# A nanobody against RraB

The target was RraB, a ribonuclease E inhibitor from Rheinheimera baltica, possibly just one domain of it. The binding site took in a strand near the end of its chain, along with neighboring strands, loops and helices.

Target sequence: QYGSGCETNPRTRRSAPRGESLCLCSLMISSKIDRLANSGIDISGFHELEFEFYVVGKAKLPSLAAEFYHPDNSMRVSTQKHPNGFGYSFRLRIDGILQEKDIAKTLVWLNNVANEHSVILENWRVVQKT

Starting nanobody: QVQLQESGGGLVQPGGSLRLSCAASGLTSDRYVIGWFRQAPGKEREFVAMILLLYGDTDYADSVKGRFTISRDNGKNTVYLQMDSLKPEDTAVYYCAAVEVRILNVDGLPGEVSWGQGTQVTVSS

Backbone model:
Amino acid sequence: QYGSGCETNPRTRRSAPRGESLCLCSLMISSKIDRLANSGIDISGFHELEFEFYVVGKAKLPSLAAEFYHPDNSMRVSTQKHPNGFGYSFRLRIDGILQEKDIAKTLVWLNNVANEHSVILENWRVVQKT
Amino acid sequence: QVQLQESGGGLVQPGGSLRLSCAASGLTSDRYVIGWFRQAPGKEREFVAMILLLYGDTDYADSVKGRFTISRDNGKNTVYLQMDSLKPEDTAVYYCAAVEVRILNVDGLPGEVSWGQGTQVTVSS
């Protein structure tokens, strides 16, 4: 499903479900981690990560939020209008480490959720302290 | 390069109907949102309606919900705005707009919104 270089997902070549194919490659994730390190982030530590979904249709927001409900607040969600003027940005914050393998596993999981709810996994980032 | 060509504007009496069209070219994927904004003289441009081409999902401004319907032509990248029960406050220049929503935006840069030229809708007795 991922590796060096950006490869197409083999599952999509056979008329896969309507969900978006995710092009995950180690170079994309490693490059982003390298850019974070160059900006001064201590990549050896535990971080608050934020994953952003693009949502069209207000009715999807409660069902998407329900995917991430957990009583221990390990998964924190918020919603705002999208800056492009269309739709909503649904954001998920979870704690994690900045290792390629762990980030890749999270992205696969979240993209599967995105496909199930007909939304788009648009971005991820580290939430930095002010 | 995305190009948008609007048509269908005009003068109509209150309670009347118009259908706007937006022909889009240069779309590189099915992950575009296409929609409509409008701007009345002296007012800020406001959102009207949108459709995400990938899934077909739509959304509307509260002020037009139930009166306007956004749709698309099957197999083509033409988006329509059916405007029913028009009111004088719907008078504006209507702009088609499009933006690509990218999966895991590699550069972190937001997609640029492409705009049409605008088409005038005037609702007057």

Both chains are numbered sequentially, without an antibody numbering scheme. Every structure and binding effect here was computed rather than measured, and may be mistaken.

## CDR3 and its surroundings

The first step introduced Gly56→Asp in CDR2 and Pro110→Glu in CDR3, and what we saw was tighter predicted binding. Neither position touched the target steadily, before or after. The binder's Val99 gained contact with target Asn84, but that hardly explained the result. Both swaps were carried forward.

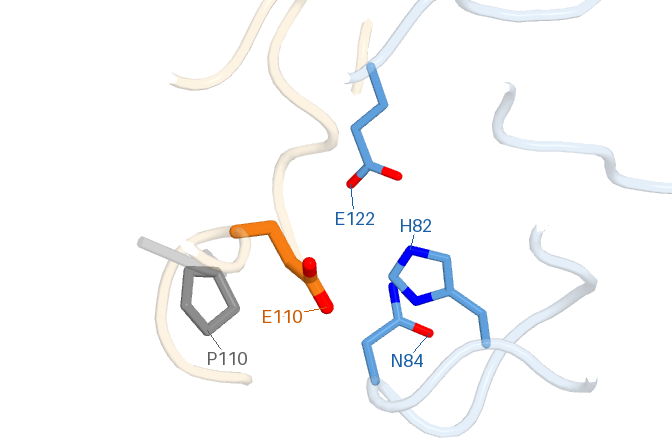
Pro110→Glu with target His82, Asn84 and Glu122; in the close-ups, old side chains are gray, new ones orange and target residues blue. Only one of the repeated predictions is pictured each time, with dashes for its possible hydrogen bonds; the text goes by what most predictions agree on, which may be fewer bonds.

The Val106→Pro and Asp107→Ser variant was predicted to bind less tightly than the running best. In CDR3, proline rested on target Met28, which valine had only grazed, but serine gave up aspartate's salt bridge to target Arg35. Losing that charge pair may have outweighed the packing.

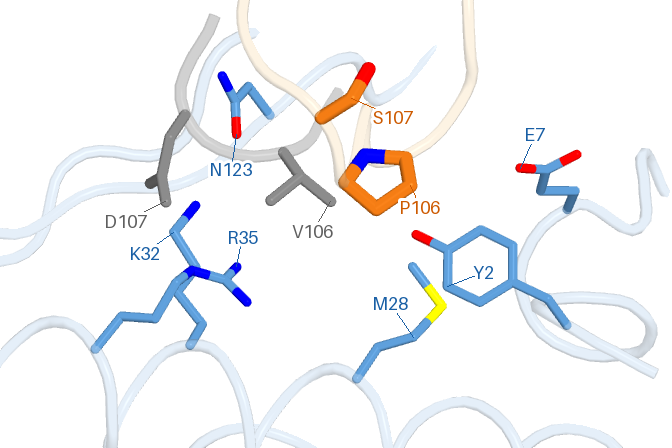
Val106→Pro and Asp107→Ser near target Met28, Lys32 and Arg35.

Consider next Leu104→Val with Asp107→Thr, which greatly worsened modelled binding. Leucine had nestled against target Leu22, Leu107 and Leu121, with backbone hydrogen bonds to Leu121 and Glu122. The shorter valine only brushed Glu122. The salt bridge to target Arg35 went again, the pose shifted, and binder Arg31 lost its bridge to target Glu20. Valine probably could not reach the hydrophobic patch, though the swaps were not separated.

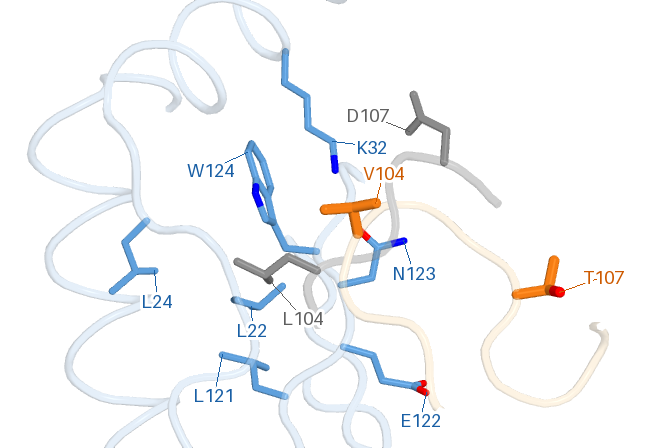
Leu104→Val and Asp107→Thr with target Leu22, Lys32, Leu121 and Glu122.

## CDR2 and the target's strand edge

With Leu54→Glu and Val106→Ala, predicted affinity was lower than for the running best. The binder's Leu54 had lain against target Ile120, whereas glutamate hardly reached Ile120 or Glu20. An acid plausibly suited neither a greasy neighbor nor another acid. Alanine gave up only a faint contact with target Met28, and new hydrogen bonds elsewhere in CDR2 did not compensate.

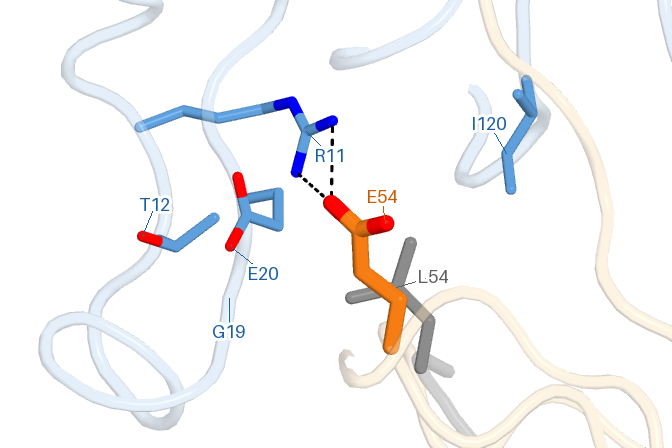
Leu54→Glu near target Glu20 and Ile120.

Scoring Asp57→Thr suggested better binding. Aspartate had touched target Val56 and formed a salt bridge with Lys60; threonine simply leaned on Lys60. The contacts did not explain the gain, although exposed salt bridges often contribute little because water competes for both charges. Thr57 joined the running best.

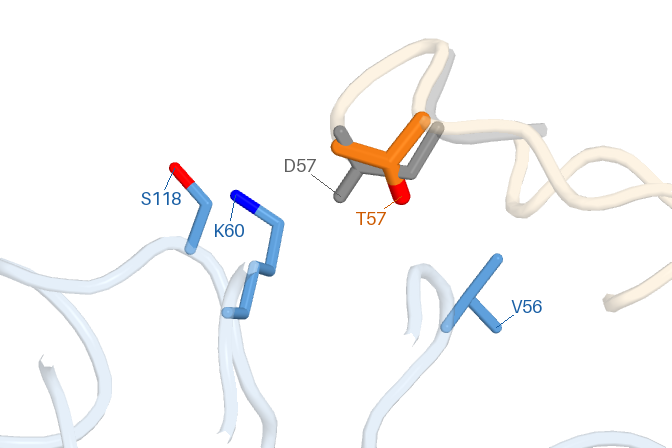
Asp57→Thr with target Val56, Lys60 and Ser118.

For Leu104→Phe with Asn105→Ala, back in CDR3, the model expected binding to rise. Phenylalanine kept leucine's hydrophobic partners and extended to target Glu122, Asn123 and Trp124, retaining the backbone bond to Glu122 but not to Leu121. Position 105 traded its backbone bond with Glu122 for one to Asn123. The broad ring probably filled the patch better, though this step could not divide the credit. Both swaps were kept.

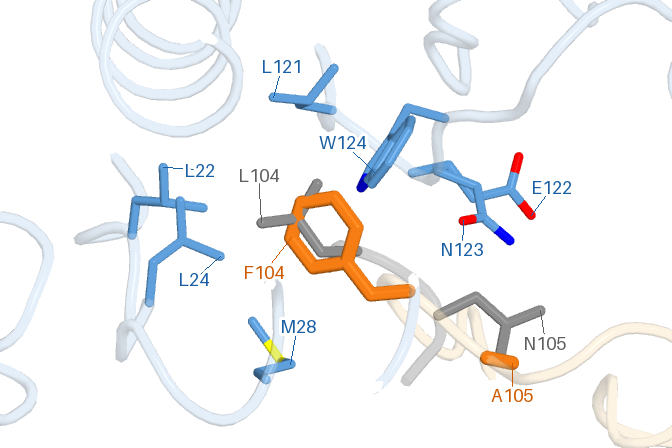
Leu104→Phe and Asn105→Ala beside target Leu22, Leu121, Asn123 and Trp124.

When Leu52→Trp and Thr57→Asn went into CDR2, we saw far looser predicted binding. Tryptophan added target Tyr54 to leucine's partners, Val56 and Ile120, and asparagine bonded to the backbone of target Ser118. Yet binder Leu54 and Val101 lost Ile120, and binder Tyr55 lost its hydrogen bond to target Asn115. The bulky ring may have displaced its neighbors.

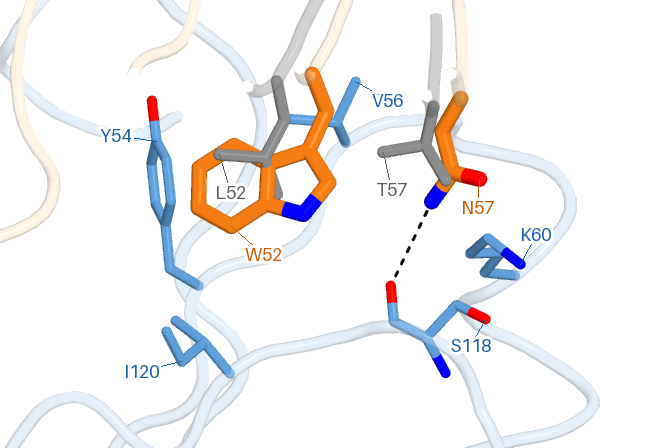
Leu52→Trp and Thr57→Asn with target Tyr54, Val56, Ser118 and Ile120.

The Leu52→Trp and Tyr55→Glu variant was expected to bind far less tightly than the running best. It could not be placed reliably, so there were no new contacts to read. Tyrosine had covered target Gly19, Ser118 and Val119, hydrogen bonding to Asn115 and the Val119 backbone. Losing that ring may have compounded any crowding from tryptophan.

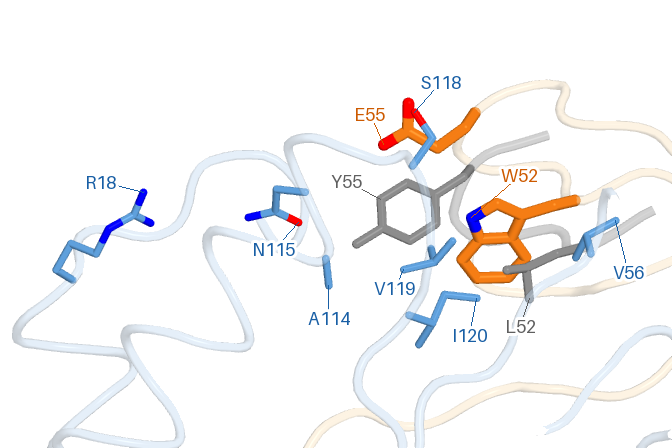
Leu52→Trp and Tyr55→Glu with target Val56, Asn115, Val119 and Ile120.

## Around target Phe86 and Ile120

Now take Gly111→Pro in CDR3, which worsened computed binding. Neither residue held a target contact, but binder Phe104 lost target Leu121 and binder Val113 lost target Phe86, despite a new hydrogen bond from binder Asp107 to target Asn123. Proline restricts the backbone, so it may have reshaped the loop.

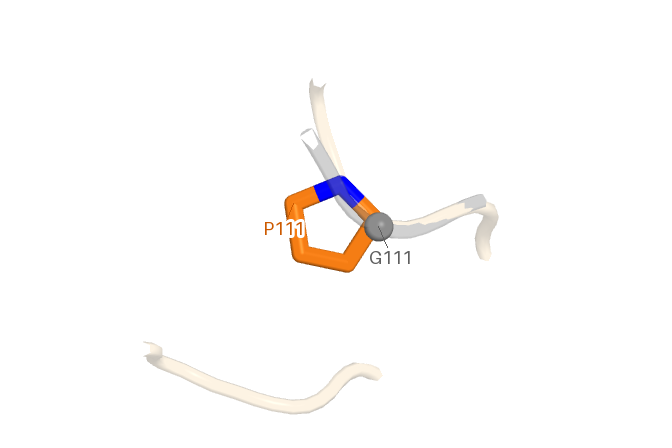
Gly111→Pro, with no target residue near enough to draw.

For Leu52→Glu with Ala97→Leu, predicted affinity was much lower than for the running best. Glutamate still met target Val56 and Ile120, presumably at the cost of putting a charge against hydrocarbon. In CDR3, leucine touched target Phe86 as alanine had, while binder Val113 lost that contact, perhaps through crowding. Either swap could have been responsible.

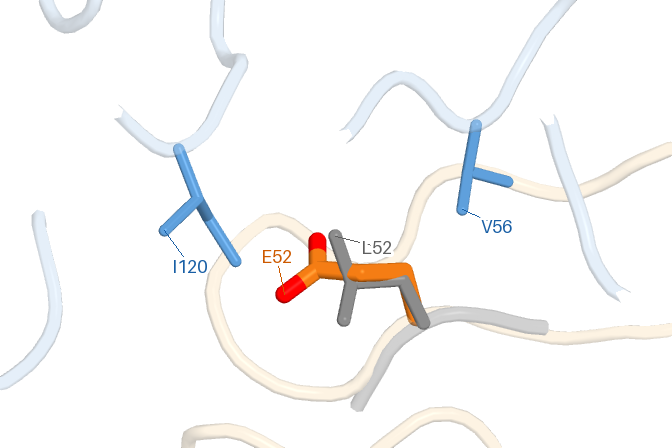
Leu52→Glu beside target Val56 and Ile120.

Scoring Gly35→Ser with Tyr55→Phe suggested essentially unchanged binding. In CDR1, serine settled against target Phe86, which glycine had scarcely reached. Phenylalanine stayed on target Ser118 and Val119 but lost Gly19 and tyrosine's hydrogen bonds. Perhaps the ring mattered more than the hydroxyl, or the swaps offset each other. Neither was kept.

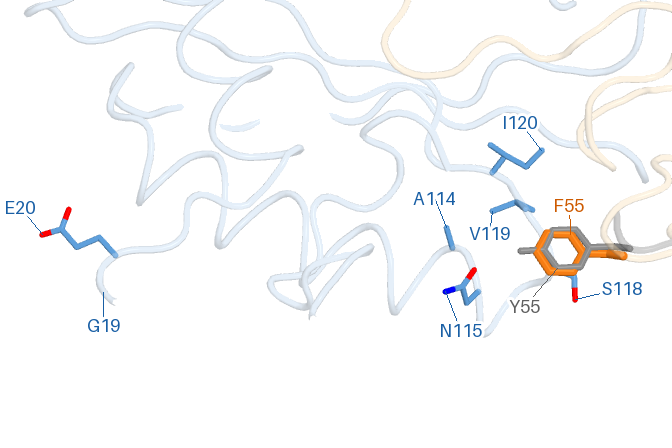
Tyr55→Phe with target Gly19, Asn115, Ser118 and Val119.

## The CDR3 and CDR2 contact patches

For Phe104→Leu, the model expected binding to fall. Leucine held target Leu22, Leu107 and the backbone bond to Glu122, but gave up packing along Leu121 through Trp124. Because binder Ala105 stayed, this reversal isolated the benefit of phenylalanine, probably its wider reach.

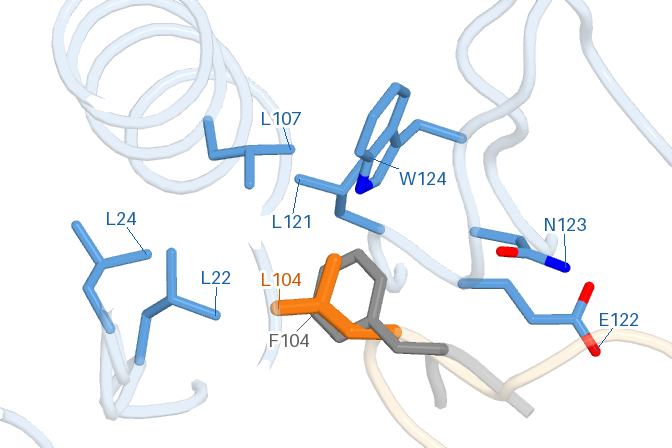
Phe104→Leu with target Leu22, Leu107, Leu121 and Trp124.

On introducing Thr57→Val and Asp59→Trp in CDR2, we saw much looser predicted binding. Valine kept target Lys60 and added Val56. Tryptophan lay on target Gly57 and Lys58 but lacked aspartate's hydrogen bond to the Lys58 backbone, and binder Met50 lost target Gly87. This lysine-bearing edge may have preferred small polar partners, though neither swap was tried alone.

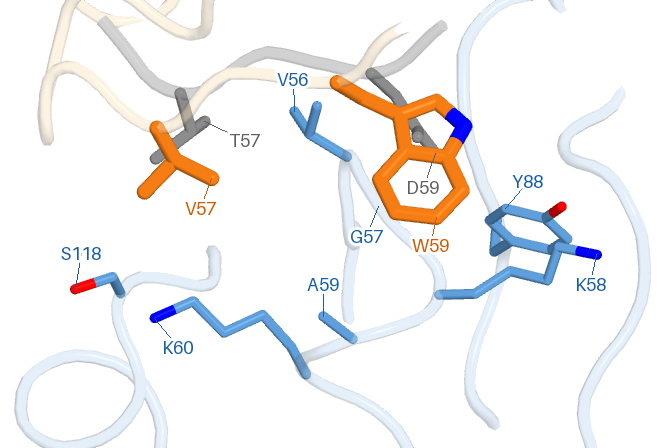
Thr57→Val and Asp59→Trp near target Val56, Gly57, Lys58 and Lys60.

The Phe104→Gln and Val106→Tyr variant was predicted to bind far less tightly than the running best. Glutamine kept the backbone bond to target Glu122 and touched Asn123, but abandoned the leucines and Trp124. Tyrosine reached target Met28, where valine had only skimmed Arg35, and binder Ala105 lost its bond to Asn123. A polar amide was probably a poor replacement on that hydrophobic patch.

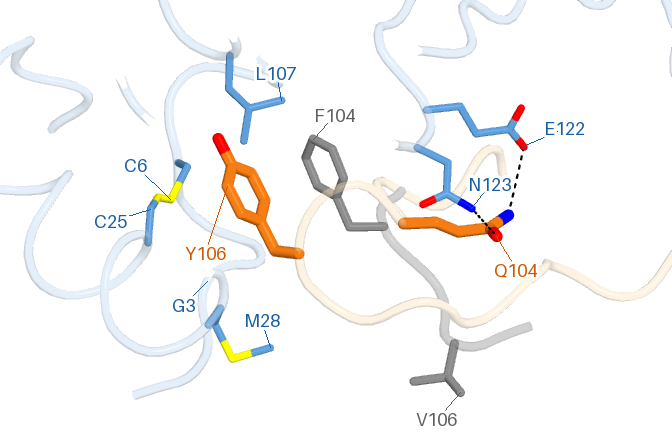
Phe104→Gln and Val106→Tyr with target Met28, Leu107, Glu122 and Asn123.

Consider Val101→Leu in CDR3, which sharply worsened modelled binding. Valine had touched both target Tyr54 and Ile120; leucine kept only Tyr54. Binder Val99 and Val113 also lost target Asn84 and Phe86, respectively, and new contacts, including a salt bridge from binder Asp107 to target Arg125, did not compensate. Valine's compact, branched shape apparently fitted better.

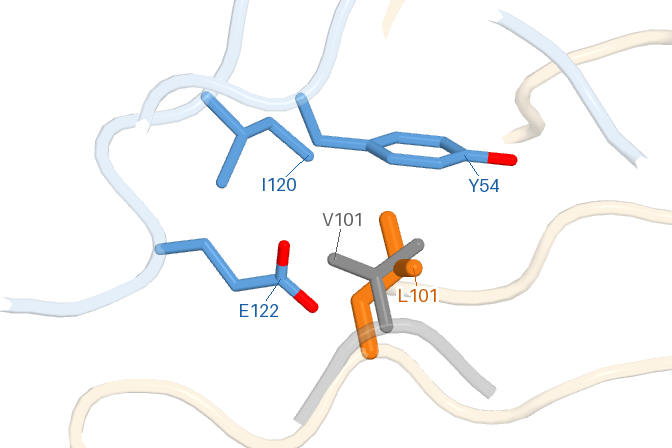
Val101→Leu with target Tyr54, Ile120 and Glu122.

## The whole interface

The best design overall carried Gly56→Asp, Asp57→Thr, Leu104→Phe, Asn105→Ala and Pro110→Glu. It was predicted to bind far better than the start, with a confidently modelled interface.

Final nanobody: QVQLQESGGGLVQPGGSLRLSCAASGLTSDRYVIGWFRQAPGKEREFVAMILLLYDTTDYADSVKGRFTISRDNGKNTVYLQMDSLKPEDTAVYYCAAVEVRIFAVDGLEGEVSWGQGTQVTVSS

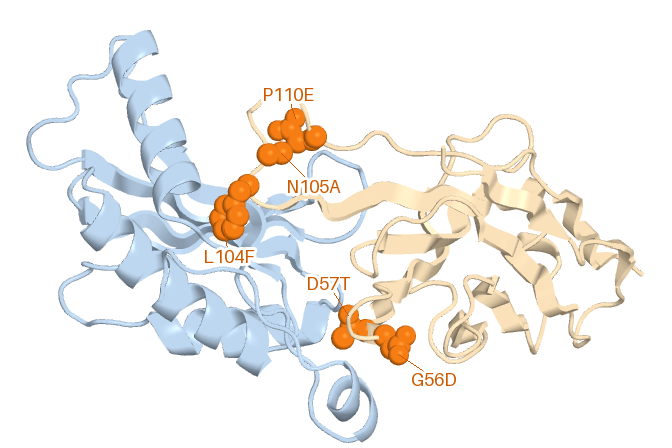
The final complex, with the target pale blue, the binder pale orange and the changed side chains as orange spheres.

The predictions favored an aromatic ring at binder position 104, spanning target Leu22, Leu107, Leu121 and Trp124, with backbone hydrogen bonding to Glu122. Around target Ile120, they favored moderately sized hydrophobic partners: leucines at 52 and 54, and valine at 101. Binder Val33, Phe37, Met50, Ala97, Val99 and Val113 surrounded target Phe86. At the edges, the preferred design kept a ring at 55, threonine at 57, aspartate at 59 and 107, and Arg31 paired with target Glu20.

The predictions disfavored variants with acids beside target Ile120, smaller or polar residues at binder 104, extra bulk at 52, 59, 97 or 101, or proline at 111. Of those, only leucine at 101, leucine at 104 and proline at 111 were tested alone, so the other warnings remained inferences from paired swaps.